# Mutations in a nanobody directed at an archaeal acylphosphatase

## The starting design

The starting design was a nanobody modelled against a helix and the C-terminal strand of an archaeal acylphosphatase.

Target sequence: MQETMECLNARFFGKVQGIGFRGFAMQNALKLGLKGWVKNCEDGSVELEAFGKKEALEKLLKEVQEGFAARIEQVEKEFSKKQCAYSSFSIRF

Starting nanobody: EVQLVESGGGLVQPGGSLRLSCAASDYISSFLATGWYRQAPGKGREFVAAINVLGGTDYADSVKGRFTISRDNSKNTVYLQMNSLRAEDTAVYYCAAVPPTGGFKEYWGQGTQVTVSS

Computed backbone of the complex, before any changes:
């Protein structure tokens, strides 16, 4: 039932929490038609999982990295193909 | 500052239903996200459901098909309709929200107890 599609899994390290990161990511993801989520992690990092066209995923990643360049110290990212279980993009806490 | 007040918890039998309400002190139509989390004794806080600024919904796998999140902007309230309740749904349920100011802080209610027991 669920279609496989391009998936981006990314984790951003640095002083990235408490600065509007999740809101910025969500607003851009919604504008780009992406589905998935973004959350703050216990170790102080921010993690996201997004599904959509690869061009849109790459644009999301670019916008986030450019928007928070001074606060991001390290990015881990992976593109893959997965079944998408999401109907929209959400902020998780 | 945003204040969230949950209500609607209680004791129900397995298979029963409850509707939780979360009333907000500010316009919920502008919130980037509003959602429900739960915490059972001795366990960490678990995501249950969320609704975003565009009305898109998200659910934990454990509650899909049984729980429905909704929003009534005129009453400034978010609801969680819980059907087909099971013992494992027993927890304190918390409302949480991210206001439009960029999501640098989420706000939490005090919680409402839901107990599913025969």
């Amino acid at each position: 039932m669920q279609e496989t599609m391009e998936c981006l899994n990314a984790r951003f390290f640095g002083k990235v929490q408490g600065i509007g990161f999740r809101g910025f990511a969500m607003q851009n993801a919604l504008k780009l038609g992406l589905k998935g989520w973004v959350k703050n992690c216990e170790d102080g990092s921010v993690e996201l999982e997004a599904f959509g066209k690869k061009e849109a995923l790459e644009k999301l990643l670019k916008e986030v990295q450019e928007g928070f360049a001074a606060r991001i110290e390290q990015v881990e990212k992976e593109f893959s193909k997965k079944q998408c279980a999401y109907s929209s993009f959400s902020i998780r806490f | 500052e945003v204040q969230l007040v949950e209500s609607g918890g209680g004791l129900v039998q397995p298979g029963g239903s409850l509707r939780l309400s979360c009333a907000a002190s500010d316009y919920i139509s502008s919130f980037l996200a509003t959602g429900w989390y739960r915490q059972a004794p001795g366990k960490g806080r678990e995501f249950v459901a969320a609704i975003n600024v565009l009305g898109g919904t998200d659910y934990a796998d454990s509650v899909k098909g049984r729980f429905t999140i909704s929003r009534d902007n005129s009453k400034n309230t978010v609801y969680l309709q819980m059907n087909s309740l099971r013992a494992e749904d027993t927890a304190v349920y918390y409302c949480a929200a991210v206001p439009p100011t960029g999501g640098f802080k989420e706000y939490w209610g005090q919680g409402t107890q839901v107990t599913v027991s025969s």

All structures were computed, so every effect on binding is a prediction rather than a measurement. Numbering is sequential along each chain, not by an antibody scheme, and residues belong to the nanobody unless assigned to the target.

Tyr37, Ala96, Val98, Glu106 and Trp108 gathered around the target's terminal Phe93. In CDR2, Asn52 and Asp58 made polar contacts along the preceding stretch, while Leu32 in CDR1 rested on target Met26 and Ile91. In CDR3, Glu106 formed a salt bridge with target Arg22, and Phe104 lay against target Gly18 and Ile19. Each step mutated the best design so far, the incumbent.

## Step 1: valine 98 to arginine, phenylalanine 104 to valine

The pair was predicted to be binding-neutral. Arg98 kept valine's contact with target Phe93, but left target Ile91 and approached the like-charged target Arg22. Val104 covered the same loop residues as phenylalanine had.

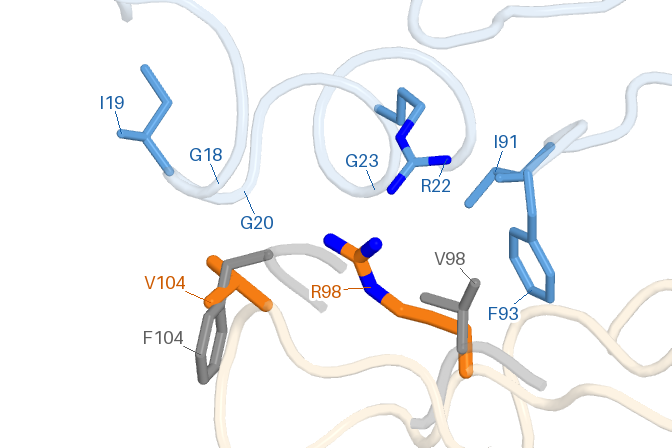
Valine 98 to arginine and phenylalanine 104 to valine (old side chains gray, new orange), with target Ile19, Arg22, Ile91 and Phe93 (blue). Only one of the repeated predictions is pictured each time, with dashes for its possible hydrogen bonds; only those that persist from model to model count as bonds in the text.

## Step 2: asparagine 52 to arginine

The computed consequence for complex formation was a large loss. Asn52 had hydrogen-bonded to the target's Ser88 and Phe89 backbone, whereas the mutant could not be placed reliably. Arginine was probably too long for this close polar fit.

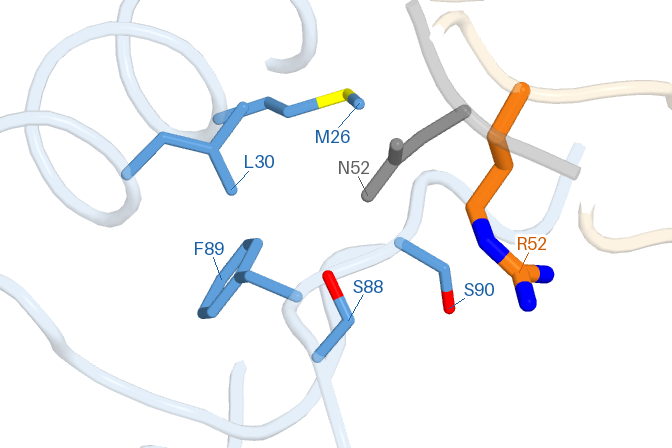
Asparagine 52 to arginine, with target Met26, Ser88 and Phe89.

## Step 3: alanine 97 to leucine, valine 98 to phenylalanine

Modelled binding moved neither up nor down. Both positions lost contact with target Phe93, although Phe98 still met target Ile91. Leu32 gained packing on target Gly23 and Gln27, perhaps offsetting losses that included the hydrogen bond from Asn52 to target Ser88.

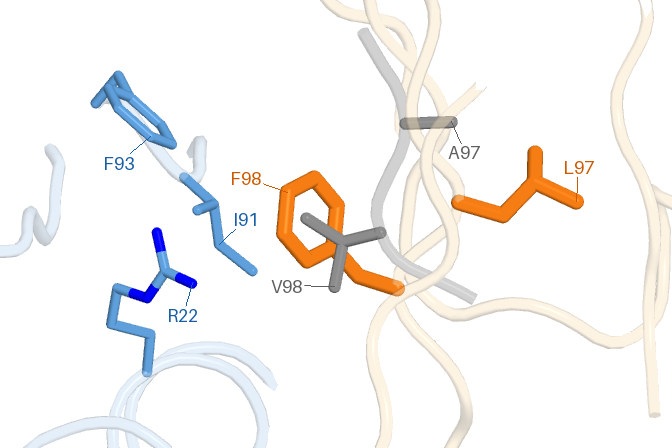
Alanine 97 to leucine and valine 98 to phenylalanine, with target Arg22, Ile91 and Phe93.

## Step 4: glycine 103 to tyrosine

This CDR3 mutation was expected to be neutral for binding. A backbone hydrogen bond to target Arg22 gave way to packing on target Gly20, apparently an even exchange.

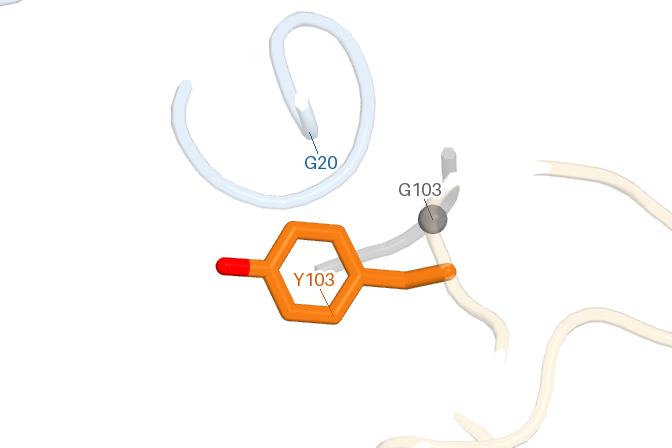
Glycine 103 to tyrosine, with target Gly20.

## Step 5: phenylalanine 104 to tyrosine

The added hydroxyl was binding-neutral in the prediction. The ring shifted from target Gly18 and Ile19 to target Ile19 and Gly20, suggesting that this loop accepted varied side chains.

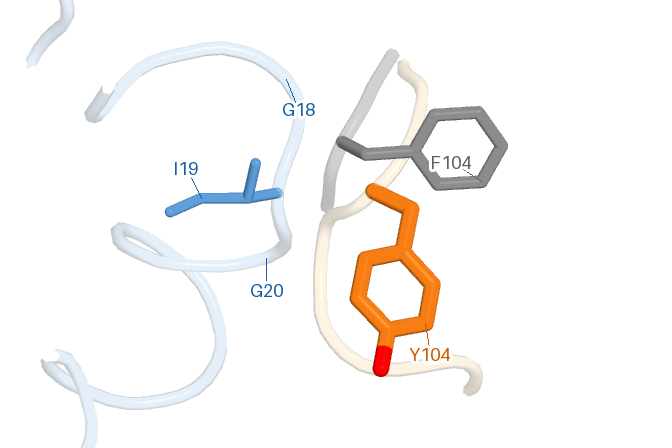
Phenylalanine 104 to tyrosine, with target Gly18, Ile19 and Gly20.

## Step 6: threonine 34 to methionine, threonine 101 to serine

The pair brought a computed gain in complex formation and was carried forward in a new incumbent. Neither position, in CDR1 and CDR3 respectively, touched the target consistently before or after. Ala33 gained packing on target Phe93 while Glu106 lost it. The effect was presumably indirect, and this step could not apportion it between the mutations.

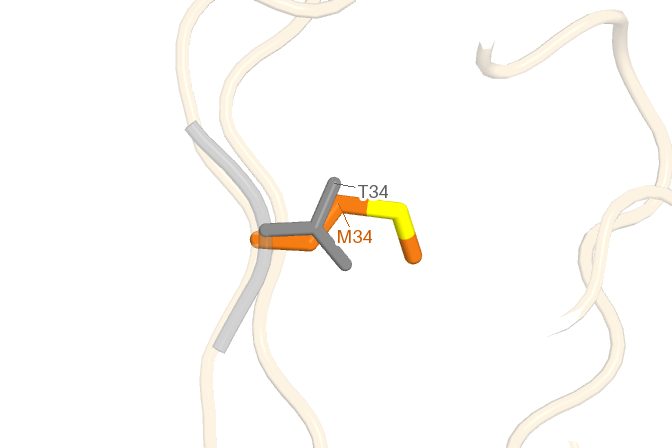
Threonine 34 to methionine, with no target residue near enough to show.

## Step 7: leucine 32 to histidine, valine 98 to phenylalanine

Modelled binding fell far below the incumbent's. Leu32 had rested on target Met26, whereas His32 only grazed the surface, and Ala33 left target Phe93. Phe98 reached target Arg22 and Ile91 as well as Phe93. Since Phe98 had been tolerated in step 3, the more polar histidine was the likelier cause, though it was not tested alone.

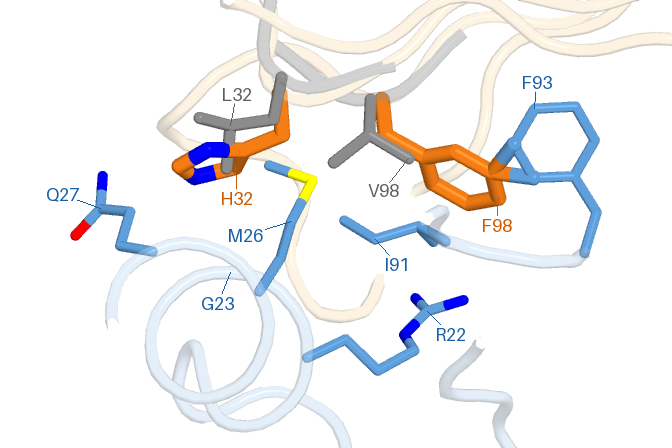
Leucine 32 to histidine and valine 98 to phenylalanine, with target Arg22, Met26, Ile91 and Phe93.

## Step 8: aspartate 58 to glycine, glycine 103 to leucine

Together these were predicted to be highly detrimental to binding, and no dependable pose emerged. Asp58 had provided a hydrogen bond to target Ser90 and a salt bridge to target Arg92, and the Gly103 backbone had bonded to target Arg22. Removing the carboxylate was a plausible cause, but leucine may have contributed.

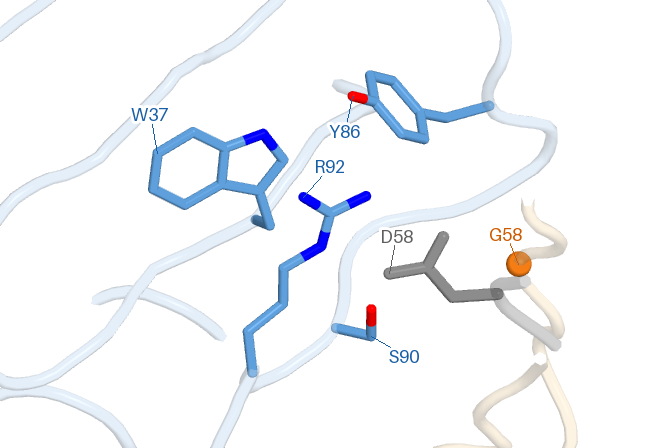
Aspartate 58 to glycine, with target Ser90 and Arg92.

## Step 9: alanine 50 to leucine, asparagine 52 to tyrosine

This CDR2 pair was a large loss for predicted binding. Ala50 had lightly touched target Ile91 and Asn52 had supplied hydrogen bonds, but the mutant's placement was uncertain. As in step 2, added bulk may have crowded the target strand.

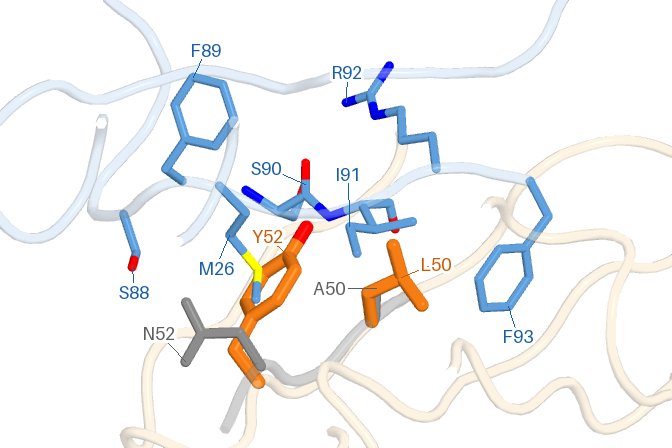
Alanine 50 to leucine and asparagine 52 to tyrosine, overlaid on the earlier pose, with target Ser88, Phe89 and Ile91.

## Step 10: alanine 33 to tyrosine

For complex formation, the computed result was a loss. Ala33 had contacted target Ile91 and Phe93, and tyrosine exchanged the former for target Ser90. Asp58 moved from that serine to the backbone of target Ser87 and Ser88, suggesting that the ring had displaced it.

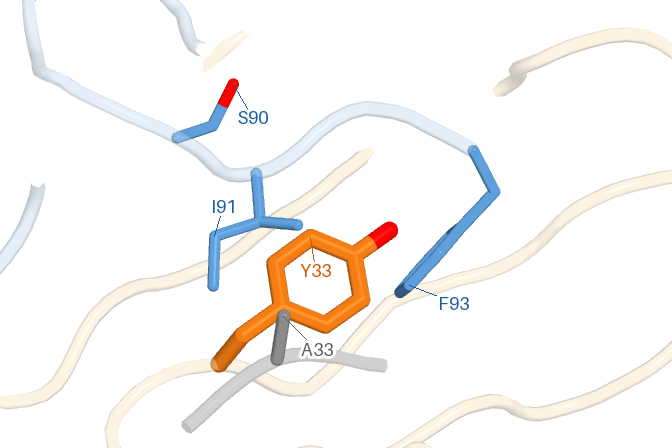
Alanine 33 to tyrosine, with target Ser90, Ile91 and Phe93.

## Step 11: glycine 103 to arginine

Modelled binding moved sharply upward, and Arg103 joined Met34 and Ser101 in the incumbent. The arginine only brushed target Ile19 and Gly20, and the backbone bond to target Arg22 disappeared. Elsewhere, Leu32 gained target Gln27 and Phe47 gained target Phe93, which lost its packing with Trp108 and its hydrogen bond from Tyr37. Leu54 left target Leu30, and Arg45 approached the like-charged target Arg22. The nanobody seemed to have settled differently, although these contacts did not explain so large a gain.

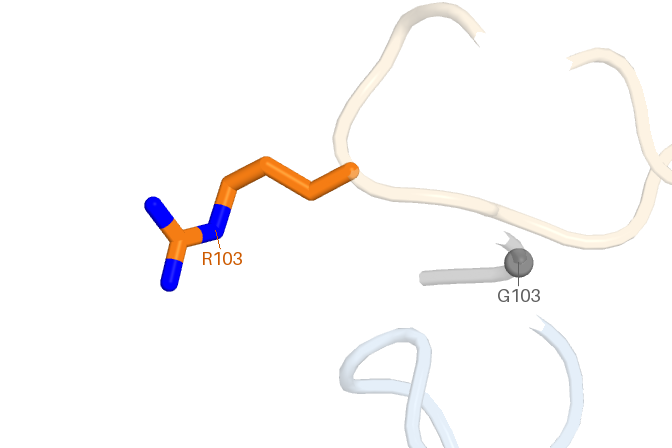
Glycine 103 to arginine, with the old binder overlaid on the new pose and no target residue near enough to show.

## Step 12: alanine 97 to methionine

The mutation was expected to harm binding severely. Either side chain only skimmed target Phe93. However, Leu32 lost target Gly23, Ala33 lost target Met26, and Tyr37, Leu54 and Trp108 recovered their earlier contacts. Methionine may have disturbed the new seating from within; leucine had been tolerated here, but in the starting design and alongside Phe98.

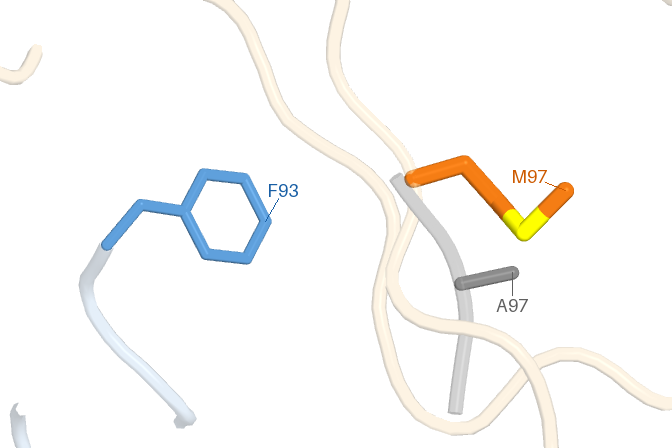
Alanine 97 to methionine, with target Phe93.

## Step 13: leucine 32 to threonine

This was a large loss for predicted binding. Leucine had lain against target Gly23 and Gln27, whereas threonine made no lasting contact, and Ala33 parted from target Ile91 and Phe93. Consistent with step 7, the helix appeared to favor a nonpolar side chain with leucine's reach.

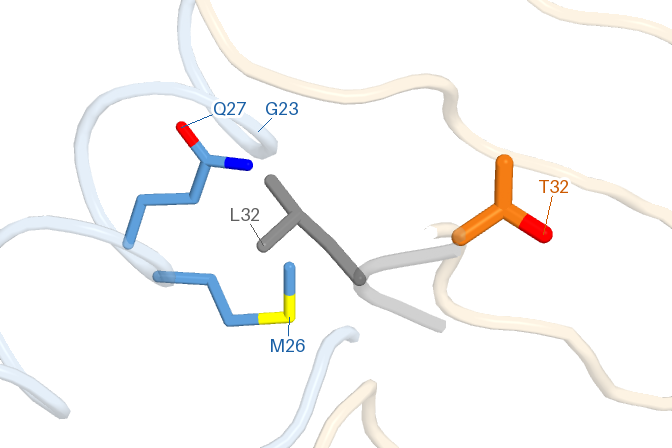
Leucine 32 to threonine, with target Gly23, Met26 and Gln27.

## Step 14: methionine 34 to threonine

The reversion came at a heavy computed cost to complex formation. Both residues scarcely met target Phe93, yet Ala33 lost target Met26, Phe47 lost target Phe93, and the earlier contacts of Tyr37, Leu54 and Trp108 returned. Met34 therefore mattered individually in this incumbent, perhaps by supporting the binding surface from beneath.

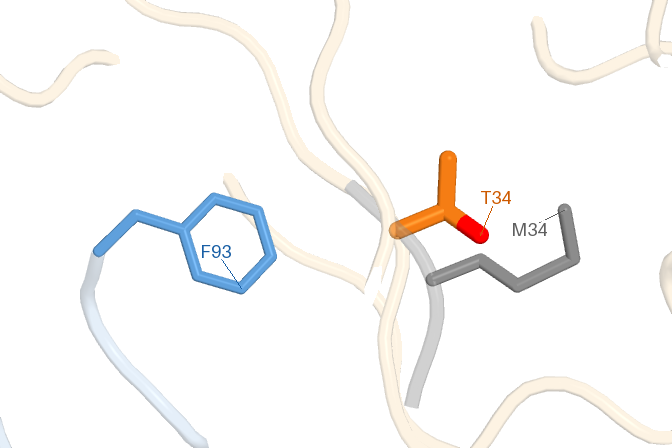
Methionine 34 to threonine, with target Phe93.

## Step 15: serine 101 to glycine

Modelled binding stayed about level, and Ser101 was retained. Neither residue held a steady contact with the target, which suggested that this side chain contributed little.

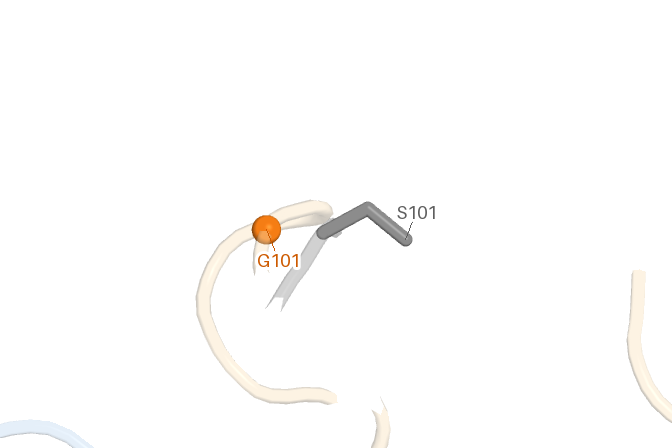
Serine 101 to glycine, with no target residue near enough to show.

## Step 16: phenylalanine 104 to leucine

Leucine was predicted to be detrimental to binding. In this incumbent Phe104 lay across target Gly20, Gly23, Phe24 and Gln27, while Leu104 only grazed target Gly18, Ile19 and Gly20. A flat ring probably suited the surface left open by the glycines. Valine had been tolerated in step 1, but the position then packed only against the loop.

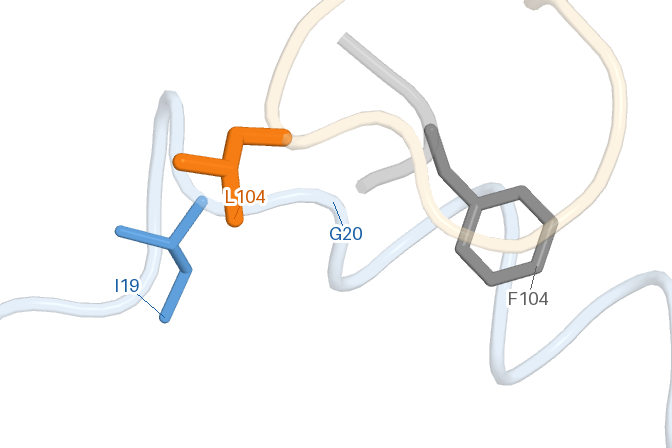
Phenylalanine 104 to leucine, with the old binder overlaid on the new pose, beside target Ile19 and Gly20.

## Step 17: valine 98 to serine

The mutation was a major loss for predicted binding. Serine kept target Phe93 but lost target Ile91, and Ala33 separated from both and from target Met26. Because arginine and phenylalanine had been tolerated in earlier pairs, the likely shortfall was hydrocarbon surface, which both offer and serine largely lacks.

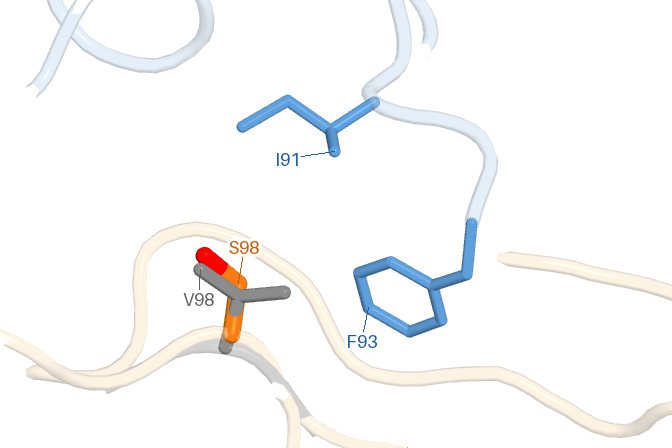
Valine 98 to serine, with the old binder overlaid on the new pose, beside target Ile91 and Phe93.

## The final design

The best design was that of step 11, carrying threonine 34 to methionine, threonine 101 to serine and glycine 103 to arginine. Its interface was modelled confidently, and its predicted binding was far better than the starting design's.

Final nanobody: EVQLVESGGGLVQPGGSLRLSCAASDYISSFLAMGWYRQAPGKGREFVAAINVLGGTDYADSVKGRFTISRDNSKNTVYLQMNSLRAEDTAVYYCAAVPPSGRFKEYWGQGTQVTVSS

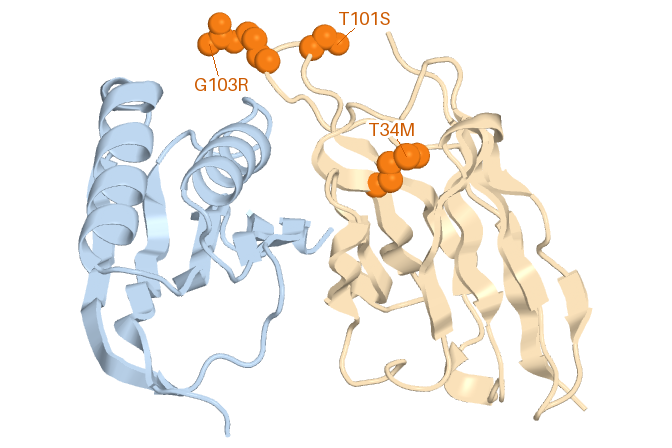
The final complex, with the target pale blue, the nanobody pale orange and the mutated side chains as orange spheres.

## What the target wants from a binder

The predictions favored a nonpolar enclosure for target Ile91 and Phe93, built from Ala33, Tyr37, Phe47, Ala50, Ala96 and Val98, with aliphatic Leu32 and aromatic Phe104 against the helix. Around these, they favored compact, hydrogen-bonding Asn52, and the best design kept acidic Asp58 and Glu106 opposite target Arg92 and Arg22, respectively, though neither acid was tested alone. Met34 and Arg103 were strongly preferred despite little direct contact.

The predictions argued against polar replacements for Leu32, serine at 98, leucine at 104, methionine at 97 and bulky residues at 33 or 52. On the weaker evidence of paired mutations, they also disfavored enlarging Ala50 or removing the carboxylate of Asp58.